Researcher: The target is p53 and DNA damage-regulated protein 1 from Calanoida: MESNEVLLLLQGLETAGEKVLTIRQEVVDLDRRRNSNREAIRSLKNMSKVKDMSSEKVWIAVGNTFLHIPFTLAEERLEQDQKALDISINKLRSRLKDRVNDLRDIEGKKELQGFGLKALDRHELEMVHQTIQSNIPQTKKFDANQF

The starting antibody Fv is: VH: QVQLVQSGAEVKKPGSSVKVSCKASGGSISKLAISWVRQAPGQGLEWMGWILQIFGLKNYAQKFQGRVIITADESSNTAYMELNSLKSEDTAVYYCAKALYYYNFINIVRLYLQLAIWGQGTMVTVSS VL: DIVLTQTPLSLPVSLGDQASISCRSSQSLVGSAGKDRFHWYLQKPGQSPKLLIYKVSNRFSGVPDRFSGSGSGTDFTLKISRVEAEDLGVYFCSQDDPDDKVTFGAGTKLELK

The two are predicted to dock like this:
């Protein structure tokens, strides 16, 4: 009976760890999109500082294809997507903190203390902590007039 | 420096097709914005279309939409212009020429259709 | 579609003359970004066209400073301060629209009197 209780706690520990890693990966993926959008918006704003682009179109990648859309529509659409991504990332970070607390509560159970068991190793916990802090490196812009 | 060398002169019958080649040296054809322009004897320049293969971008003049197919083959480093359903009015010298473009890491592209480098031209004669 | 009207269609000159070629567009360039869309080419007899002036007023590499381009809106001008024998040929203006489609003028033949 004691081993059956420990087995159920280990299953719960593993499930809680998986939820933490899954949400962490979702935050990373959305933050990459947010950084890409930030660089796109910055690039479009830099173009508009140099020239009046209000009557121009640009080719913008969406998924696997390029769209040729008005410059002002492209900027507006990217800013709208940026706001939606900010909201989604903030919700996921809040959920991530909650799942980390759930995991810590299970890891603190007396039935497990004598085994030294952890759902996440030190490196994994560090990556999750960094994801909550949102410290993601900048990307490089390039200008290719001819290759 | 990029250079563009075109295929030799062709004589075609009305209703047939022609495929003119434009081989690049000094750069990859897939990374060049290649425009096609024709000139009937004693006449002016007429733009047909352009390709920028690395991003899968093409554009055709409305007059040639449905008759022209512009492609690029990276393995041979060659661009092609195919004109179908030839008429005597299609008798012309056909040029390929390199345009410029802006590209940043986030996949924003803007064309600059100043044609800085031209091929030598290909005479296509359509006669019965 | 843009229509570019060049005047004159033929321009007889003597060497050393000043020459002026006009190009009028059916579609106005809008602001500095629109100026990226207008260019001049020279085609000498038996040769491919060559870029002469890009973005209204910028001389392409190797083009002598006796060539100058100007204009805005719908009206553009190419000037040659002192015509030399190597300047003879046909001059074409071009303009591309925001959909990246190109139009050429009919050409102006610069020839000796």
């Amino acid at each position: 009976m004691e081993s059956n209780e420990v087995l159920l706690l280990l299953q719960g520990l593993e499930t809680a760890g998986e939820k933490v890693l899954t949400i962490r990966q979702e935050v990373v993926d959305l933050d990459r999109r947010r950084n890409s959008n930030r660089e796109a918006i910055r690039s479009l704003k830099n173009m508009s500082k140099v020239k009046d682009m209000s009557s121009e179109k640009v080719w913008i990648a969406v998924g696997n294809t390029f769209l040729h859309i008005p410059f002002t529509l492209a900027e507006e659409r990217l800013e709208q997507d940026q706001k939606a991504l900010d909201i989604s990332i903030n919700k996921l970070r809040s959920r991530l903190k909650d799942r980390v607390n759930d995991l810590r509560d299970i890891e603190g159970k007396k039935e497990l203390q004598g085994f030294g068991l952890k759902a996440l190793d030190r490196h994994e916990l560090e990556m999750v902590h960094q994801t909550i802090q949102s410290n993601i490196p900048q990307t490089k812009k390039f200008d290719a007039n001819q290759f | 420096q990029v250079q563009l060398v075109q295929s030799g002169a062709e004589v075609k019958k009305p209703g047939s097709s022609v495929k003119v080649s434009c081989k690049a040296s000094g750069g990859s054809i897939s990374k060049l914005a290649i425009s096609w322009v024709r000139q009937a004897p004693g006449q002016g320049l007429e733009w047909m279309g352009w390709i920028l293969q690395i991003f899968g971008l093409k554009n055709y003049a409305q007059k040639f939409q449905g008759r022209v197919i512009i492609t690029a083959d990276e393995s041979s480093n060659t661009a092609y212009m195919e004109l179908n359903s030839l008429k005597s009015e299609d008798t012309a010298v056909y040029y390929c020429a390199k345009a410029l473009y802006y590209y940043n890491f986030i996949n924003i592209v803007r064309l600059y259709l100043q044609l800085a480098i031209w091929g030598q031209g290909t005479m296509v004669t359509v006669s019965s | 579609d843009i229509v570019l009207t060049q005047t004159p269609l033929s321009l007889p000159v003597s060497l050393g003359d000043q020459a002026s070629i006009s190009c009028r567009s059916s579609q106005s360039l809008v602001g500095s970004a629109g100026k990226d869309r207008f260019h001049w080419y020279l085609q000498k007899p038996g040769q491919s066209p060559k870029l002469l002036i890009y973005k209204v007023s910028n001389r392409f590499s190797g083009v002598p400073d006796r060539f100058s381009g100007s204009g805005s809106g719908t009206d553009f001008t190419l000037k040659i301060s002192r015509v030399e024998a190597e300047d003879l040929g046909v001059y074409f203006c071009s303009q591309d629209d925001p959909d990246d489609k190109v139009t050429f003028g009919a050409g102006t033949k610069l020839e000796l009197k």

How does it sit?

Modeller: All structures and binding outcomes here are computed, not measured. Numbering is sequential along each chain. Heavy CDR-H3 lies between a target helix and strand, forming backbone hydrogen bonds with target Trp59 and Ala61. Heavy CDR-H2 covers target Trp59 and Phe66, while the light chain makes salt bridges with target Lys51, Glu56 and Lys57.

Researcher: Heavy Asn59 has no steady target contact, while heavy Asn107 touches target Ala61 and Phe66 and bonds to the Ala61 backbone. Does a variant with heavy N59M and N107I outperform the start?

Modeller: Yes, it is predicted to, and becomes the current lead. Heavy Met59 rests on target Trp59, and heavy Ile107 keeps the backbone bond while taking over target Ser36 and Ala40 from heavy Ile106. Added hydrophobic packing may help, though this pair cannot show which change matters.

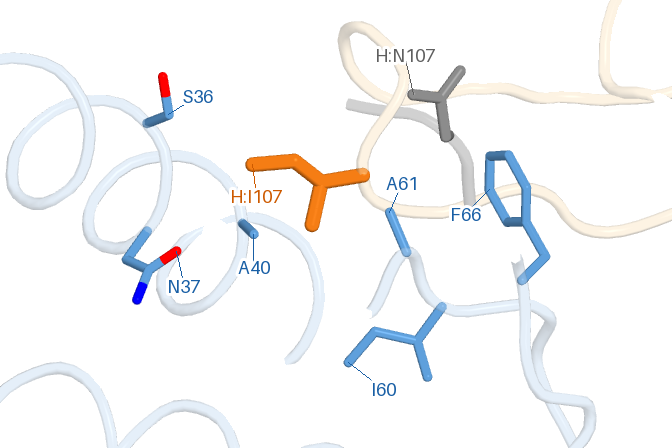
Heavy N107I near target Ser36, Ala40, Ala61 and Phe66, with the old side chain gray, the new one orange and target residues blue. Here and below, any dashes link polar atoms that lie close in one sampled model; the description keeps to bonds found in a majority of the models.

Researcher: Heavy Ile106 now only grazes target Ala61 and Phe66. How does heavy I106N change affinity?

Modeller: It is predicted to raise it, so the change stays. Heavy Asn106 grazes the same residues, and the contacts don't explain the gain. Perhaps a polar side chain suits a position that does so little packing.

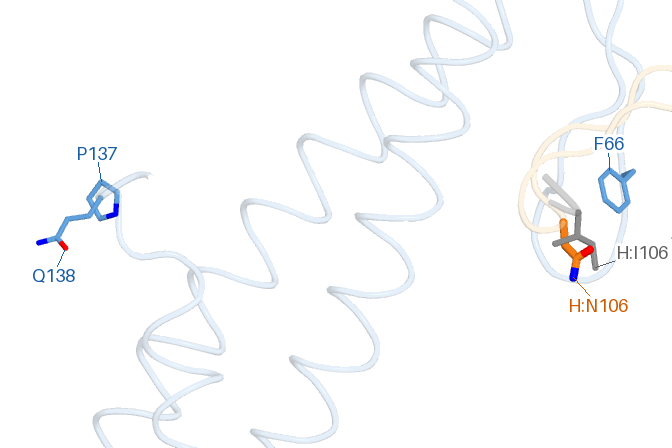
Heavy I106N with target Phe66, Pro137 and Gln138.

Researcher: Heavy Trp50 lies against target Trp59, and heavy Ile108 against target Ala40, Leu44 and Leu78. How would the binder fare with heavy W50H and I108P?

Modeller: Far worse than the current lead, by prediction, so both are dropped. No reliable pose emerges. Histidine offers less aromatic surface, and proline may distort the loop between its backbone bonds to the target; either could be responsible.

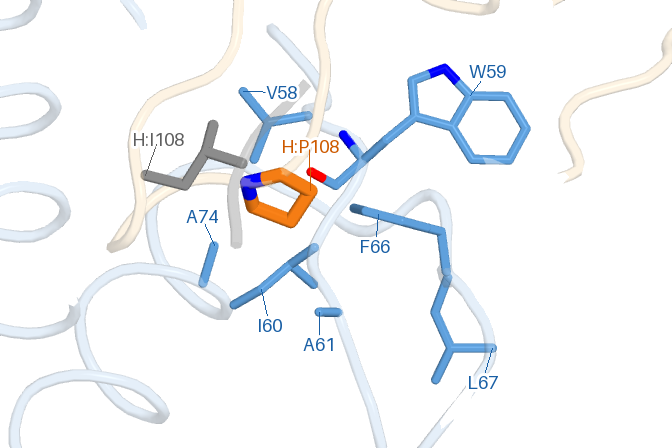
Heavy I108P, overlaid on the earlier pose, with target Trp59, Ile60, Ala61 and Phe66.

Researcher: Heavy Phe55 touches target Phe66. Would heavy F55L be a step backward?

Modeller: Yes, predicted binding worsens, and phenylalanine stays. Leucine still reaches target Phe66, but contacts elsewhere rearrange, and heavy Asn104 loses its hydrogen bond to target Ser43. An aromatic ring probably fits that target ring better than a branched chain does.

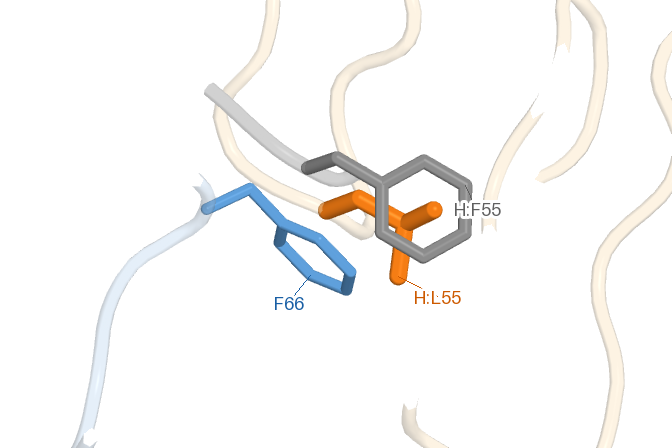
Heavy F55L beside target Phe66.

Researcher: Light Ala33 sits against target Lys51 and Glu56. Is the light A33L variant a stronger binder?

Modeller: No, it is modelled as much weaker and is set aside. Its placement is uncertain, but leucine may be too bulky and greasy beside two charged target residues that both form salt bridges.

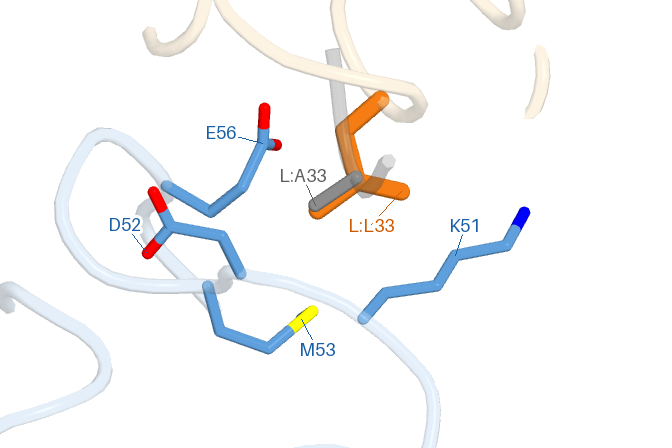
Light A33L with target Lys51, Asp52, Met53 and Glu56.

Researcher: Heavy Leu57 spans target Trp59 and Phe66, and light Asp36 forms a salt bridge with target Lys51. What do heavy L57I and light D36N do to binding?

Modeller: They weaken predicted binding sharply, and neither is kept. There is no dependable pose to inspect. Asparagine removes the bridging charge, while isoleucine branches nearer the backbone and may fit the rings poorly. Their effects can't be separated here.

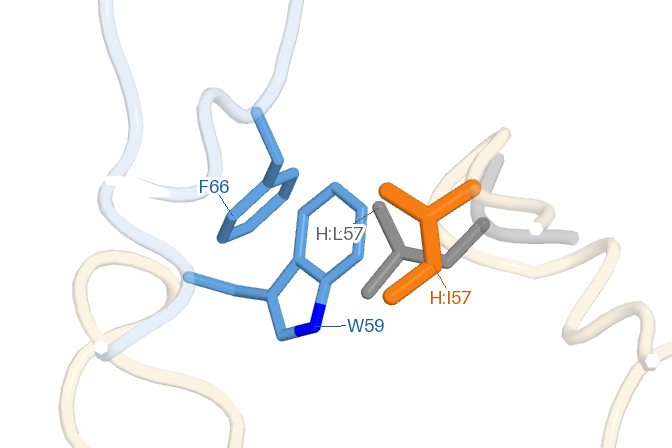
Heavy L57I with target Trp59 and Phe66.

Researcher: Heavy Phe105 leans on target Ser36 and Glu39. Does heavy F105S outperform the current lead?

Modeller: Yes, in the predictions, and it carries forward. Serine still touches target Ser36, and heavy Ile107 gains contact with target Asn37. A small polar residue plausibly suits this polar stretch of helix better than a large ring.

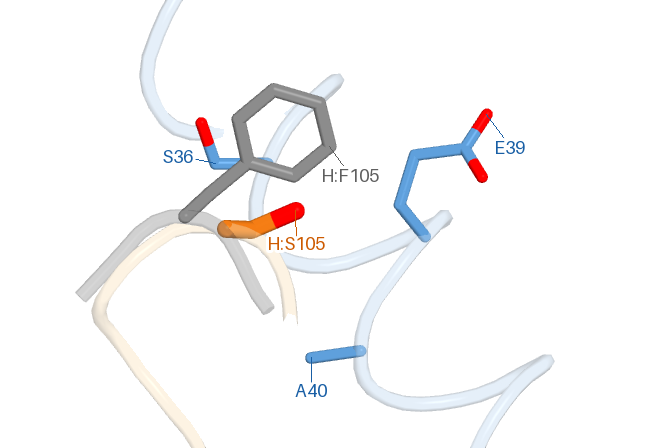
Heavy F105S with target Ser36, Glu39 and Ala40.

Researcher: Heavy Val109 touches target Phe66 and bonds to the backbone of target Trp59; light Arg37 forms a salt bridge with target Glu56. How do heavy V109L and light R37Y change affinity?

Modeller: They are expected to lower it greatly, so the current lead stands. Leucine keeps valine's contacts and adds packing against target Trp59, while tyrosine touches and hydrogen-bonds to target Glu56. The pose shifts, parting heavy Arg110 from target Met53 and light Ala33 from target Lys51. The lost charge pair, the extra bulk or both may be the cause.

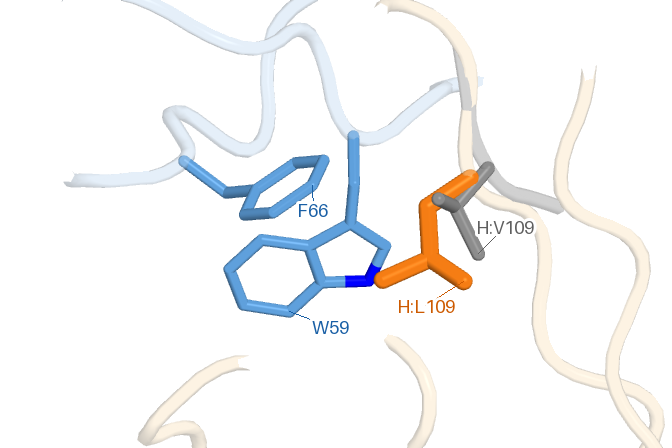
Heavy V109L with target Trp59 and Phe66.

Researcher: Heavy Leu57 covers target Trp59 and Phe66, and heavy Ser105 meets target Ser36. How would a variant carrying heavy L57H and S105G fare?

Modeller: It is computed to fare far worse, and is discarded. It finds no convincing placement. Polar histidine may sit badly on the aromatic patch, or glycine may loosen the loop.

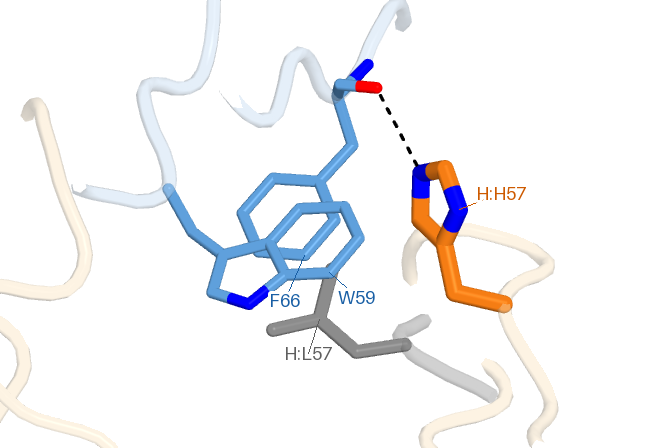
Heavy L57H with target Trp59 and Phe66.

Researcher: Light Asp99 makes a salt bridge with target Lys57. Would light D99L be a step backward?

Modeller: Yes, a large one for predicted binding, so aspartate stays. Leucine still lies against target Lys57 but cannot pair with its charge, which suggests that contact alone is not enough here.

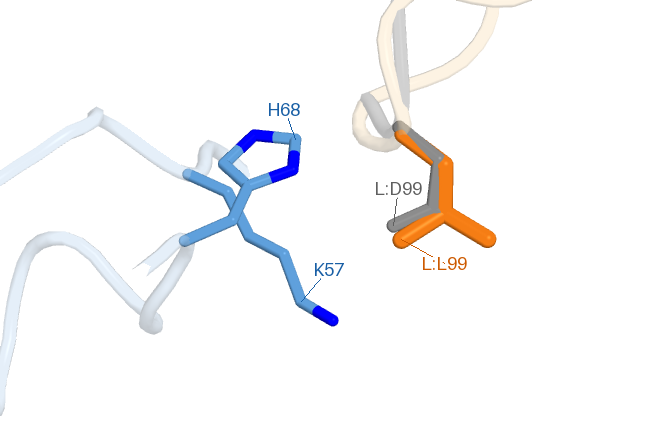
Light D99L with target Lys57 and His68.

Researcher: Besides its backbone bond, heavy Ile107 contacts target Ser36, Asn37, Ala40 and Leu78. Heavy Arg110 touches target Met53 and pairs with target Glu56. Do heavy I107F and R110L make a stronger binder?

Modeller: No, the modelled binder is weaker, and neither change is adopted. Phenylalanine keeps the backbone bond but lies against target Ala61 and Phe66; leucine retains target Met53 without the salt bridge. The pose moves, and heavy Tyr102 loses target Ser43 and Met47. Losing both helix contacts and a charge pair may explain the decline.

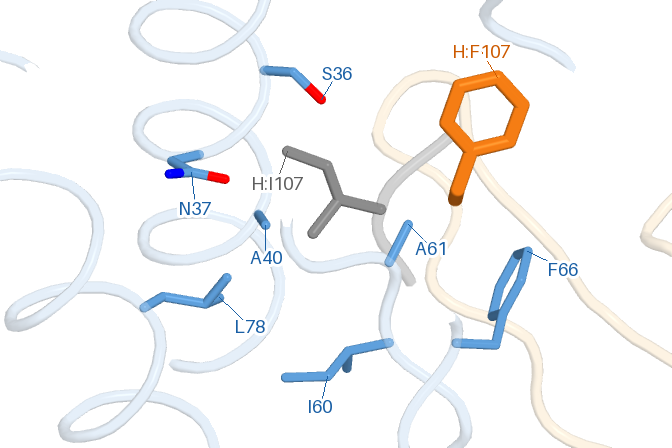
Heavy I107F with target Ser36, Asn37, Ala40, Ala61 and Phe66.

Researcher: Returning to heavy Ser105, which touches target Ser36, what does heavy S105G do alone?

Modeller: Nothing notable: predicted binding holds steady, and the current lead keeps serine. Glycine only brushes target Ser36, so that contact seems dispensable. This points to heavy L57H as the likelier problem in the earlier pair.

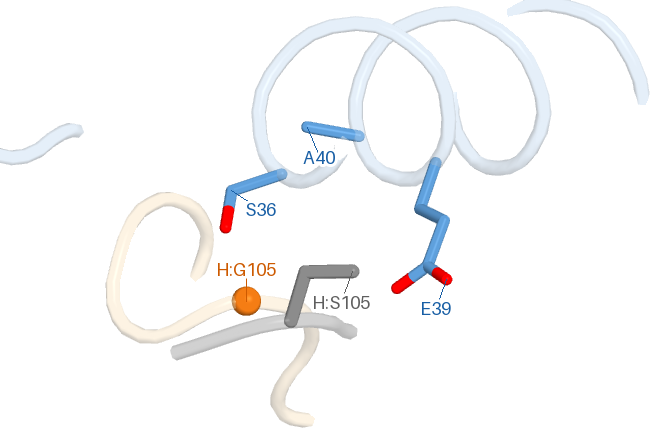
Heavy S105G with target Ser36, Glu39 and Ala40.

Researcher: Heavy Tyr103 has no lasting target contact, and heavy Asn104 rests on target Glu39 and Ser43. Does the variant with heavy Y103K and N104G outperform the current lead?

Modeller: Yes, it is predicted to bind better, and both changes carry forward. Lysine makes no steady contact either, and glycine just skims target Glu39 and Ser43. Heavy Ser105 and Ile107 leave target Ser36 and gain packing on target Glu39 and Ala61 respectively. Light Asp36 adds packing against target Lys51, while heavy Tyr102 loses its hydrogen bond to target Ser43. Glycine may let the loop resettle, but neither change can be credited alone.

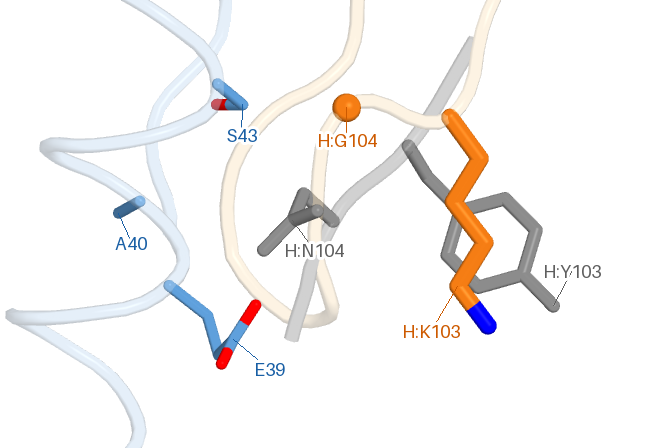
Heavy N104G and Y103K with target Glu39, Ala40 and Ser43.

Researcher: Heavy Arg110 now lies along target Met47 and Met53 while pairing with target Glu56. How does heavy R110P change affinity?

Modeller: Predicted affinity falls steeply, so arginine stays. No trustworthy pose remains. Proline removes both the charge and the long chain that meets the methionines, and may also bend the loop beside a backbone bond.

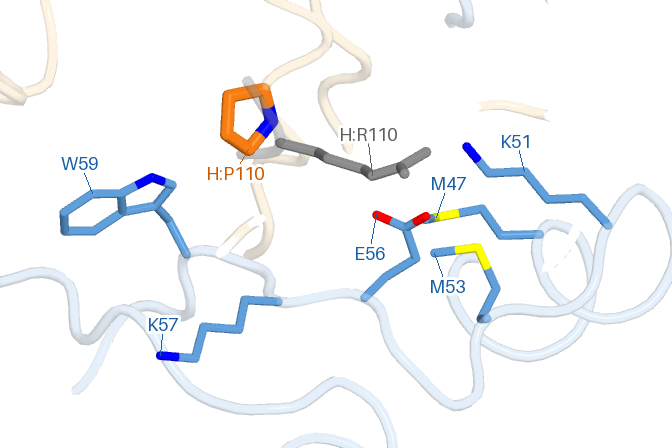
Heavy R110P with target Met47, Lys51, Met53 and Glu56.

Researcher: Heavy Ile107 touches target Ala40 and Ala61 and bonds to the latter's backbone. How would the binder fare with heavy I107N, restoring the starting residue?

Modeller: Far worse, according to the predictions, and isoleucine is retained. The variant has no well-defined pose. Asparagine can make the same backbone bond, so isoleucine's hydrophobic side chain appears to matter in itself, at least in the loop as it now stands.

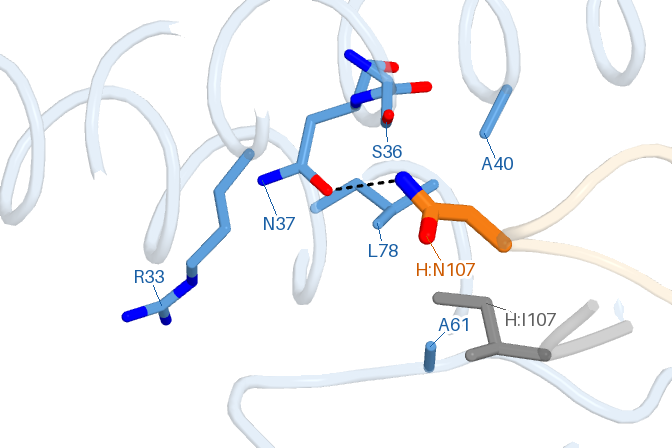
Heavy I107N with target Ser36, Asn37, Ala40, Ala61 and Leu78.

Researcher: With heavy Leu57 on target Trp59 and Phe66, and heavy Ile107 on target Ala40 and Ala61, would heavy L57R plus I107S be a step backward?

Modeller: Yes, computed binding worsens greatly, and both are left out. The binder cannot be placed with confidence. Each change puts a charged or polar group against nonpolar target surface, so either could account for the loss.

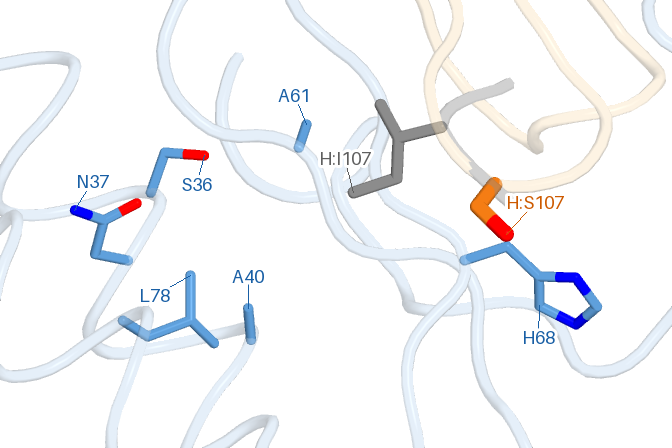
Heavy I107S with target Ser36, Asn37, Ala40, Ala61 and Leu78.

Researcher: Light Asp36 both rests against target Lys51 and forms a salt bridge with it. Is the light D36T variant a stronger binder?

Modeller: No, it is predicted to be far weaker, and aspartate stays. Threonine makes no stable target contact, and light Ala33 loses target Lys51 and Glu56, although light Lys35 now touches that lysine. The negative charge probably holds this light-chain loop in place.

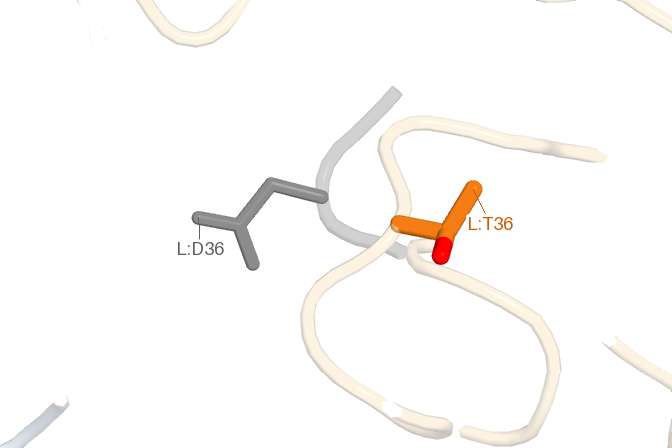
Light D36T, with the earlier binder overlaid on the variant's pose.

Researcher: Which design comes out best overall?

Modeller: The one carrying heavy N59M, Y103K, N104G, F105S, I106N and N107I, with the light chain unchanged. It is predicted to bind far better than the start, with a confidently modelled interface. Its sequence is: VH: QVQLVQSGAEVKKPGSSVKVSCKASGGSISKLAISWVRQAPGQGLEWMGWILQIFGLKMYAQKFQGRVIITADESSNTAYMELNSLKSEDTAVYYCAKALYYKGSNIIVRLYLQLAIWGQGTMVTVSS VL: DIVLTQTPLSLPVSLGDQASISCRSSQSLVGSAGKDRFHWYLQKPGQSPKLLIYKVSNRFSGVPDRFSGSGSGTDFTLKISRVEAEDLGVYFCSQDDPDDKVTFGAGTKLELK

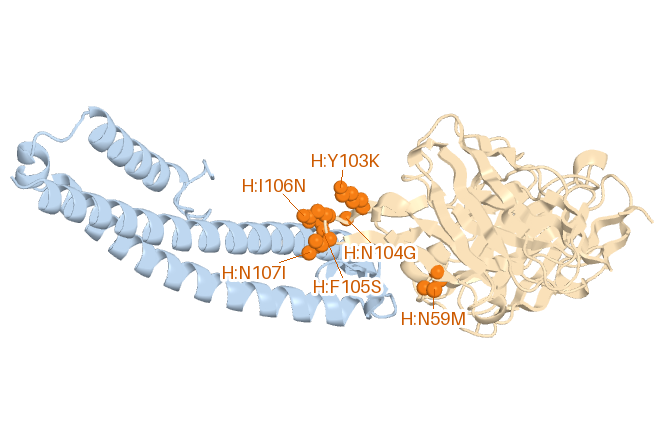
The whole final complex, with the target pale blue, the binder pale orange and side chains that differ from the start as orange spheres.

Researcher: What does this target want from a binder?

Modeller: The predictions favor hydrophobic cover for target Trp59 and Phe66, supplied by heavy Trp50, Phe55, Leu57, Met59 and Val109, with a ring preferred over leucine at heavy 55. They also favor branched hydrophobic residues against the helix around target Ala40, as with heavy Ile107 and Ile108, while the backbones of heavy 107 and 109 bond to the target strand.

Around that core they favor complementary charges: light Asp36 for target Lys51, light Asp99 for target Lys57, and light Arg37 and heavy Arg110 for target Glu56. The evidence is cleanest for the aspartates, since the arginines change only in pairs or to proline. Light Ala33 seems best left small, and heavy 104 to 106 do well with small or polar residues.

The predictions argue against removing those charges, crowding light 33, putting polar residues at heavy 57 or 107, or placing proline beside the backbone bonds of CDR-H3.